# Editing a minibinder against thioredoxin

The target was thioredoxin: MSTHEITLENFGATVEQDGIVLLDFWAGWCGPCRQFAPVFDKAAQAHPDITFGKIDTEAQQQLAGSLGIRSIPTLMAFRDGVLVFNQPGALPAAQFEQLIDAVEGLDMDEVRAEIAKSESDQASS

The starting binder was: QSLKYIPNIVFLPPDKNGKQMPPVLAIMDKNGNVSALVLRKKYDEGSEEAKEYYAEAEAYIKSPEFKEKMRKFFEENFPDELERLRQ

A model of the two together, with the target as the first chain:
């Protein structure tokens, strides 16, 4: 089992590390969360160099609240400390692997440069 | 540091054959306006398939369908943004 329990205490250090971090916000009462859990767990086994974290929103109400989580499941993806995906809803296994592939394929220098360009273009207008 | 533009990986609708297209990374503001698309390192091969993919992605992110989806997303996740508009 390669998934990690994420809490208010360890959230910051977890998402700020280099590499890829995927987060699954869930609760025991949530049927779709239970259906997504095996998809998430299987991907964690297939991608041992990616950090897969689970946030139990019932146990971590303060953390979930501070992150604006209003529906579950919710998925977040970070690459090199940058949030690059944050959407409610589970993904079918094939789409979840496409998300992982997309995050792995990002050129983070280009991503940061485009953000800076977009903000600079707005400011100069 | 709070950024006015955020990166967001966006899934596209299926292509004309019903096949799921790879997602794109969009640089967008909180209203869902996209200022740039960032290509995946391994996908951008200069092929005709890649050109069709970018055309489909650009058409989708400019569509009213996408704009409404992003508006609802921000409303559900950032209600203060919508509240400001009501004043």
């Amino acid at each position: 089992m390669s998934t990690h329990e994420i809490t208010l205490e360890n959230f910051g250090a977890t998402v700020e590390q280099d590499g890829i971090v995927l987060l699954d916000f869930w609760a025991g009462w949530c049927g779709p969360c239970r259906q997504f859990a095996p998809v998430f767990d299987k991907a964690a086994q297939a991608h041992p160099d990616i950090t897969f974290g689970k946030i139990d929103t019932e146990a971590q109400q303060q953390l979930a609240g501070s992150l604006g989580i209003r529906s579950i499941p919710t998925l977040m993806a970070f690459r090199d400390g940058v949030l690059v995906f944050n959407q409610p809803g589970a993904l079918p296994a094939a789409q979840f692997e496409q998300l992982i592939d997309a995050v792995e394929g990002l050129d983070m220098d280009e991503v940061r440069a485009e953000i800076a360009k977009s903000e600079s273009d707005q400011a100069s207008s | 540091q709070s950024l006015k533009y955020i990166p967001n990986i966006v899934f596209l609708p299926p292509d004309k054959n019903g096949k799921q297209m790879p997602p794109v990374l969009a640089i967008m503001d909180k209203n869902g306006n996209v200022s740039a698309l960032v290509l995946r390192k391994k996908y951008d091969e200069g092929s005709e398939e890649a050109k069709e993919y970018y055309a489909e992605a650009e058409a989708y992110i400019k569509s009213p369908e996408f704009k409404e989806k992003m508006r609802k997303f921000f409303e559900e996740n950032f209600p203060d943004e919508l509240e400001r508009l009501r004043q």

All structures and binding outcomes here were computed, and none was measured experimentally.

## The binder's third strand and adjoining loop

The first trial, S35Q, was disfavored by the calculation. Binder S35 had hydrogen-bonded to target S118, whereas the longer glutamine only grazed it, and binder Y5 and Q20 also lost hydrogen bonds. Glutamine may have had too much reach for so close a partner. The starting design remained the parent sequence, on which the next edit was built.

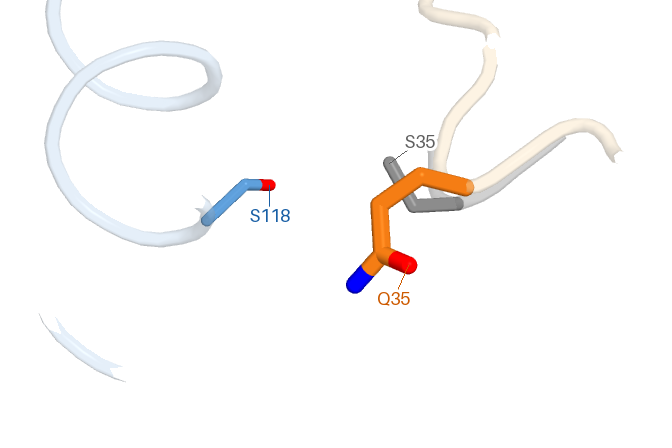
The S35Q edit beside target S118, with the old side chain in gray, the new one in orange and target residues in blue. These views use one predicted model apiece and draw its polar contacts as dashes; only those that persist from model to model count as bonds in the text.

With K41P in trial 2, the modelled interface deteriorated. Binder K41 had shared a main-chain hydrogen bond with target G105; proline made no lasting contact, and the binder moved on the target. Proline has no amide hydrogen and restricts the backbone, either of which could have cost that bond. The edit was dropped.

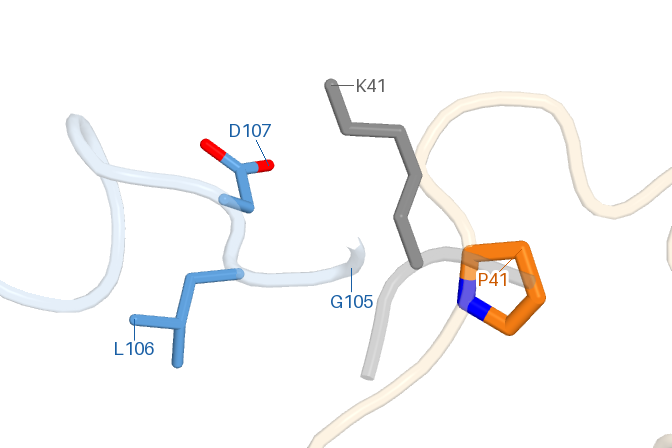
The K41P edit near target G105, L106 and D107.

Trial 3, L39I, came out ahead in the prediction. The binder's leucine had only brushed target E110, but isoleucine settled against A102, G105 and L106 as the binder repositioned. Isoleucine branches closer to the backbone, and that shape probably suited this nonpolar patch at the end of a target helix. This design became the parent sequence.

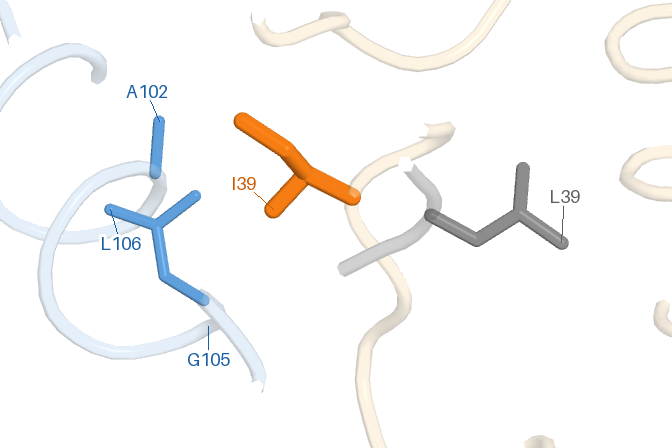
The L39I edit with target A102, G105 and L106.

## The rim of the interface

D29N, in trial 4, left predicted affinity essentially unchanged. Binder D29 had rested against target Q122, while asparagine lay at the fringe of S118 and D121. Neither the charge nor that contact seemed to matter much, and D29 stayed.

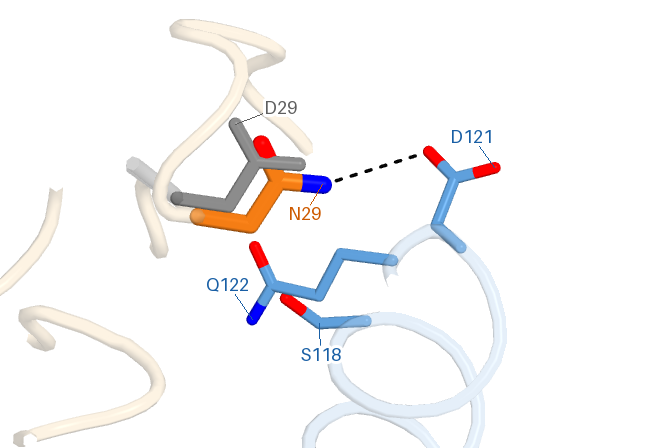
The D29N edit near target S118, D121 and Q122.

The calculation was similarly indifferent to R40K in trial 5. Both binder side chains were positively charged and only skimmed target G105, so there was little to gain or lose. The parent sequence kept its arginine.

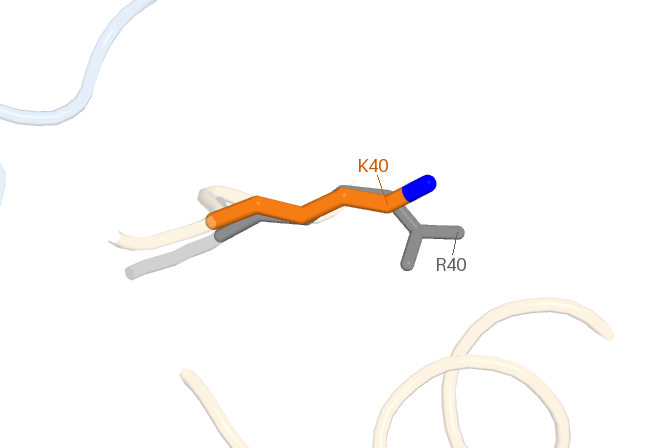
The R40K edit, with no target residue near enough to be drawn.

In trial 6, K4M came out level with the parent sequence. Methionine lay against target E119 as the binder's lysine had, although the backbone hydrogen bond to target Q122 disappeared. A positive charge was apparently dispensable here, even beside a glutamate. The edit was not retained.

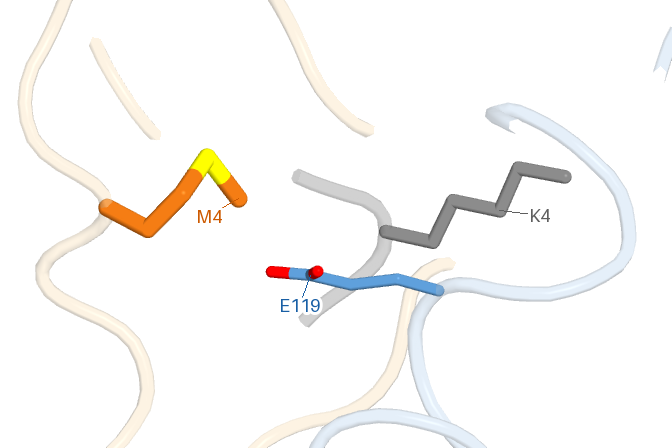
The K4M edit beside target E119, with the old binder laid onto the new pose.

Trial 7 combined I39L, A50S and F78Y, and predicted affinity was lower. Of the target residues that binder I39 had covered, leucine kept only L106. Binder position 50 was off the interface before and after, and Y78 only grazed target N86 and P88, where F78 had sat against N86. Binder I9 also lost its main-chain pairing with target V84, while P7 gained one with N86. The trial could not assign the loss to any one edit, and all three were discarded.

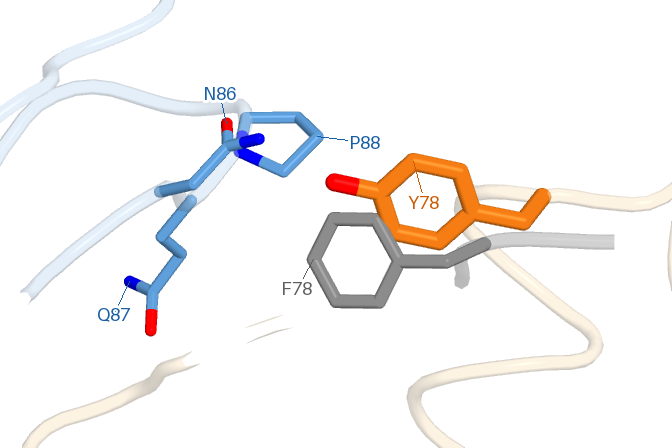
F78Y, one of the edits in trial 7, with target N86, Q87 and P88.

## Opposite the target's C-terminal end

L37R fell behind in the prediction in trial 8. Binder L37 had lain across target E110, V111 and E114. Arginine formed salt bridges with both glutamates but gave up V111. Exposed salt bridges often yield little because water already solvates the charges well, so the nonpolar contact was probably worth more. Leucine stayed.

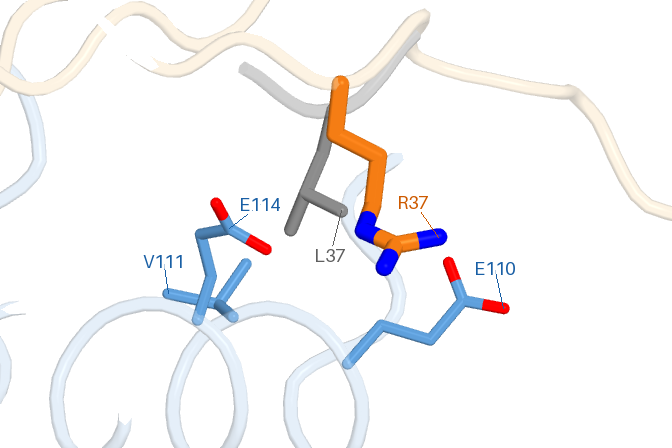
The L37R edit with target E110, V111 and E114.

The calculation disfavored S35D in trial 9. In this parent sequence, binder S35 hydrogen-bonded to target E114; aspartate bonded to S118 instead, and the binder shifted. A carboxylate cannot normally donate a hydrogen bond to glutamate and would repel it. Taken with S35Q, this suggested a preference for a small, neutral hydroxyl, and serine was kept.

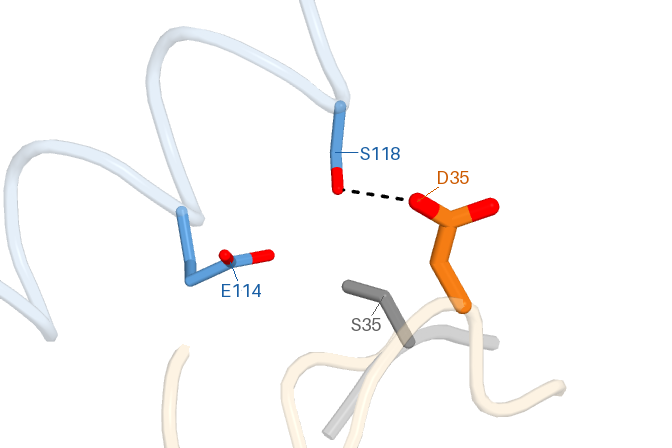
The S35D edit with target E114 and S118.

Trial 10, K30S, made no appreciable difference to predicted affinity. Binder K30 had hydrogen-bonded to target Q122 through its backbone, and serine also bonded to Q122 and lay against it. A few contacts loosened elsewhere, and the parent sequence was unchanged.

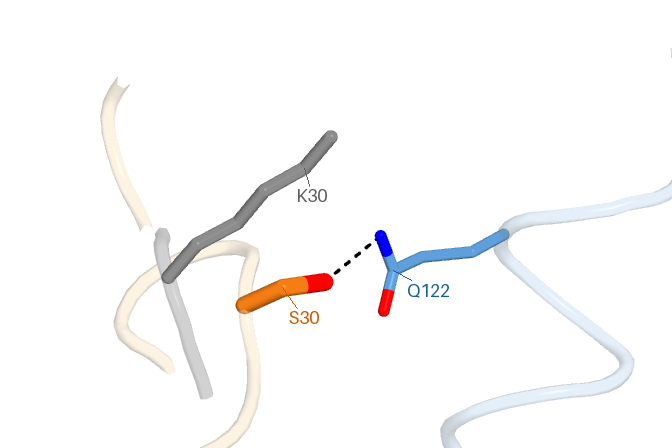
The K30S edit beside target Q122.

K30Y, in trial 11, was also neutral in the calculation. Tyrosine held no persistent contact with the target, and the binder moved, with its K4 backbone bonding to target E119 instead of Q122. Since the link from binder position 30 to Q122 could be remade or lost with little effect, it probably contributed little. K30 was retained.

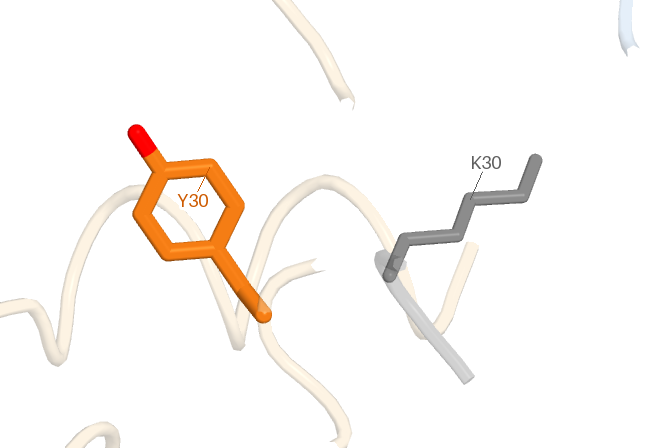
The K30Y edit, with the old binder laid onto the new pose and no target residue close enough to be drawn.

## The binder's first strand and the surrounding fold

The modelled interface improved with P7Y in trial 12. Binder P7 had made only glancing contact with target L83 and V84, whereas tyrosine reached V82 on the target's strand and I115 on its helix. Covering those hydrophobic side chains could have helped, as could removing proline from a strand, where it limits backbone geometry and hydrogen bonding. The edit was carried forward.

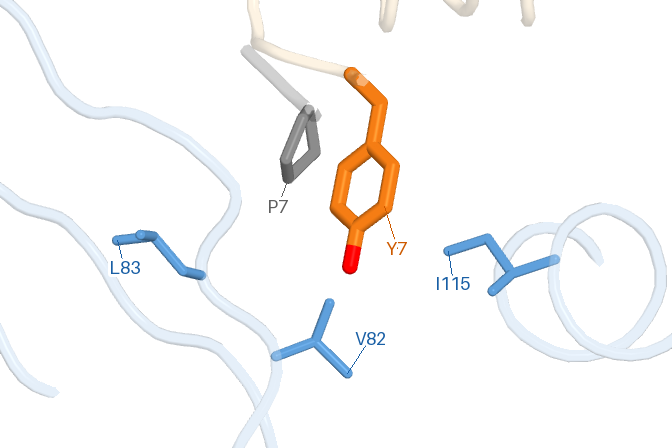
The P7Y edit with target V82, L83 and I115.

Y7Q, in trial 13, raised predicted affinity. Glutamine gave up the ring's contacts with target V82 and I115 and hydrogen-bonded to the backbone of L83, while binder L25 regained contact with target V84. An amide is well suited to satisfying an exposed strand edge, which may explain the gain; a ring was evidently not required. Q7 entered the parent sequence.

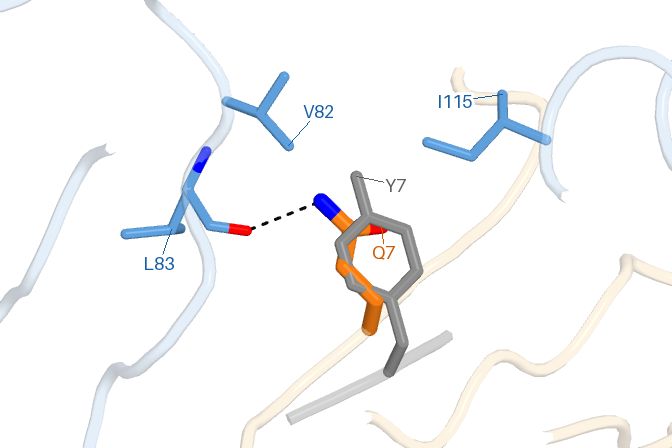
The Y7Q edit with target V82, L83 and I115.

In trial 14, S63T was neither favored nor disfavored by the calculation. This binder loop position did not engage the target with either residue, so little change was to be expected from an extra methyl group. S63 stayed.

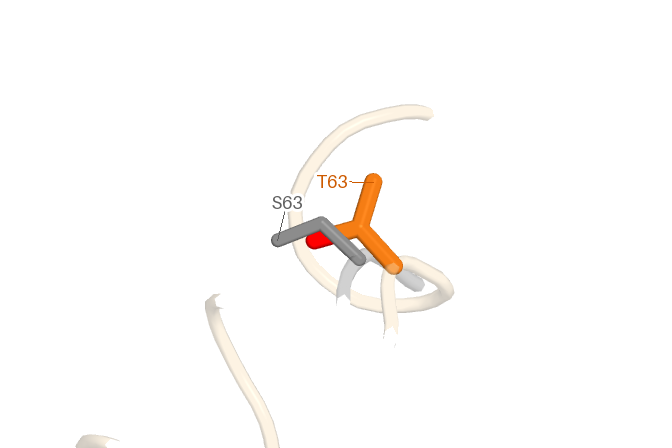
The S63T edit, with no target residue near enough to be drawn.

Trial 15 brought I27F, Y43S and A57M together and came out ahead in the prediction. Binder F27 lay against target E114, as isoleucine had, and binder positions 43 and 57 stayed off the interface. Elsewhere contacts were only lost, including that of binder L37 with E114. The contacts did not explain the gain, and no edit could be credited alone. All three passed into the parent sequence.

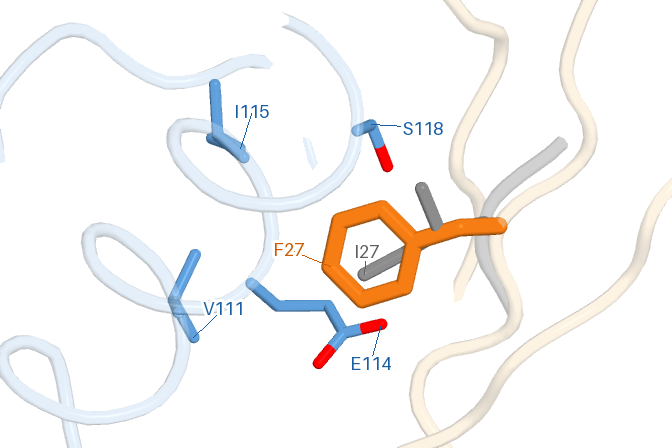
I27F, one of the edits in trial 15, with target V111, E114, I115 and S118.

Predicted affinity was lower for I39L on its own, in trial 16. The binder's leucine still touched target A102 and L106 but no longer G105. This mirrored trial 3 and suggested that I39L had contributed to the loss in trial 7. With the two isomers equal in size and similar in hydrophobicity, shape was the likely distinction. Isoleucine was kept.

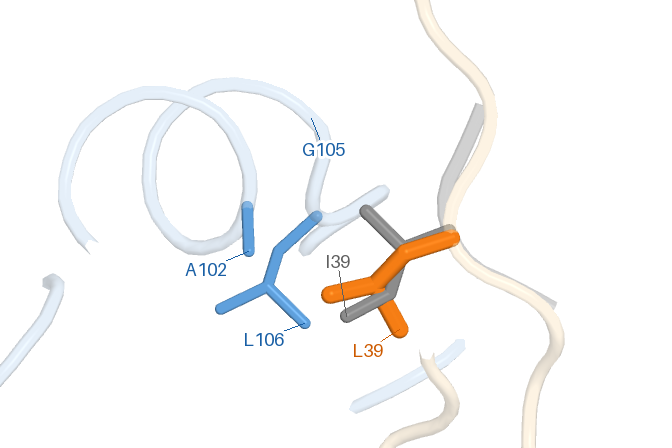
The I39L edit with target A102, G105 and L106.

Trial 17, Q7F, roughly tied with the parent sequence in the prediction. Phenylalanine traded the hydrogen bond to target L83 for contact with V82 and I115, much as tyrosine had lain. Binder position 7 thus seemed able to use either a polar bond or nonpolar packing. The contacts did not show why phenylalanine matched glutamine when tyrosine had not, though the rest of the binder had changed in between. Q7 remained.

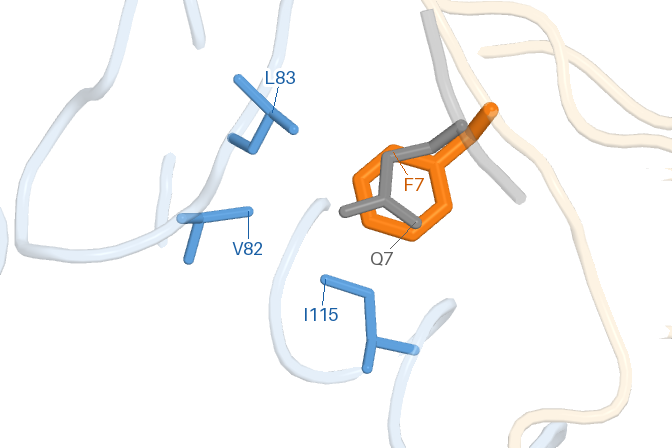
The Q7F edit with target V82, L83 and I115.

With Q7P in trial 18, the modelled interface deteriorated sharply. Proline lost the hydrogen bond to target L83 and scarcely reached that residue, and new hydrogen bonds from binder N8 and I9 to target Q87 did not compensate. Unlike tyrosine, glutamine and phenylalanine, proline here offered neither that bond nor packing against V82 and I115, and it probably constrained the strand as well. The edit was rejected.

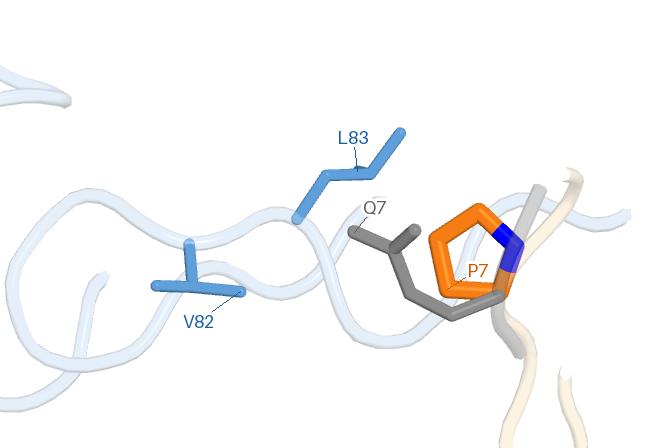
The Q7P edit with target V82 and L83.

D80N, in trial 19, left the predicted outcome about where it was. Binder D80 had formed a salt bridge with target R70, and asparagine stayed against the arginine without the charge pairing. The bridge apparently added little, and the parent sequence stood.

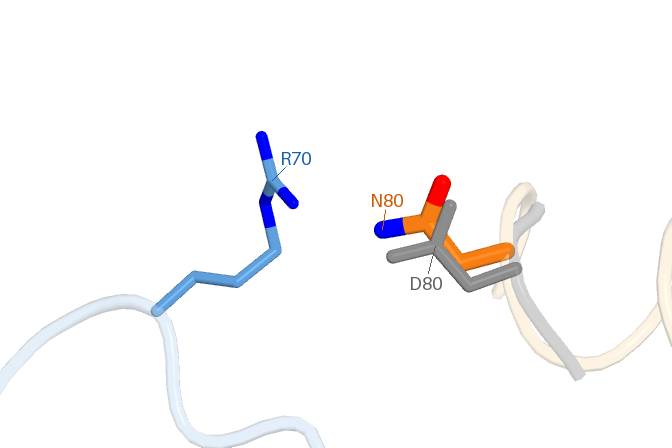
The D80N edit beside target R70.

## The whole complex

The best design was the one from trial 15, carrying P7Q, I27F, L39I, Y43S and A57M relative to the start. It came out far ahead of the starting binder in the prediction, and its interface was modelled with confidence.

Its sequence was: QSLKYIQNIVFLPPDKNGKQMPPVLAFMDKNGNVSALVIRKKSDEGSEEAKEYYAEMEAYIKSPEFKEKMRKFFEENFPDELERLRQ

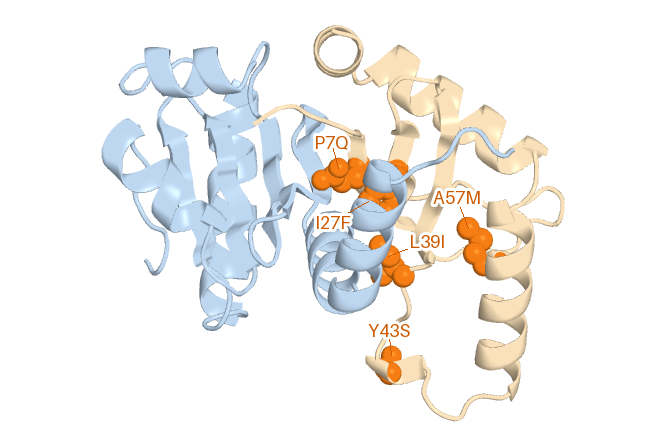
The final complex, with the target in pale blue, the binder in pale orange and the side chains that differ from the start as orange spheres.

## What thioredoxin wants from a binder

The predictions favored a binder that ran a strand along the target's strand edge at L83 to N86 and covered the neighboring helices with nonpolar side chains. Binder I9 paired its backbone with target V84 and touched A102 and V103, while N8 bonded to the backbone of N86. Binder F11 covered target Q98, L99 and A102, L25 covered V84, L106 and V111, and Y5 lay against I115 and E119. These binder positions were never edited, so their importance was inferred from contacts alone.

Among the edited binder positions, the predictions favored glutamine or phenylalanine at 7, to bond with the target's L83 backbone or to cover V82 and I115. They favored isoleucine over leucine at 39, facing target A102, G105 and L106; a nonpolar leucine at 37, against target V111; and a small, neutral serine at 35, beside target E114. F27, S43 and M57 were supported only as a group, and the substitutions tried at binder positions 4, 29, 30, 40, 63 and 80 made little difference.

The changes to avoid, by these predictions, were proline at binder position 7 or 41, a longer or acidic side chain at 35, and trading the nonpolar contact at 37 for salt bridges, however inviting the target's acidic helix looked.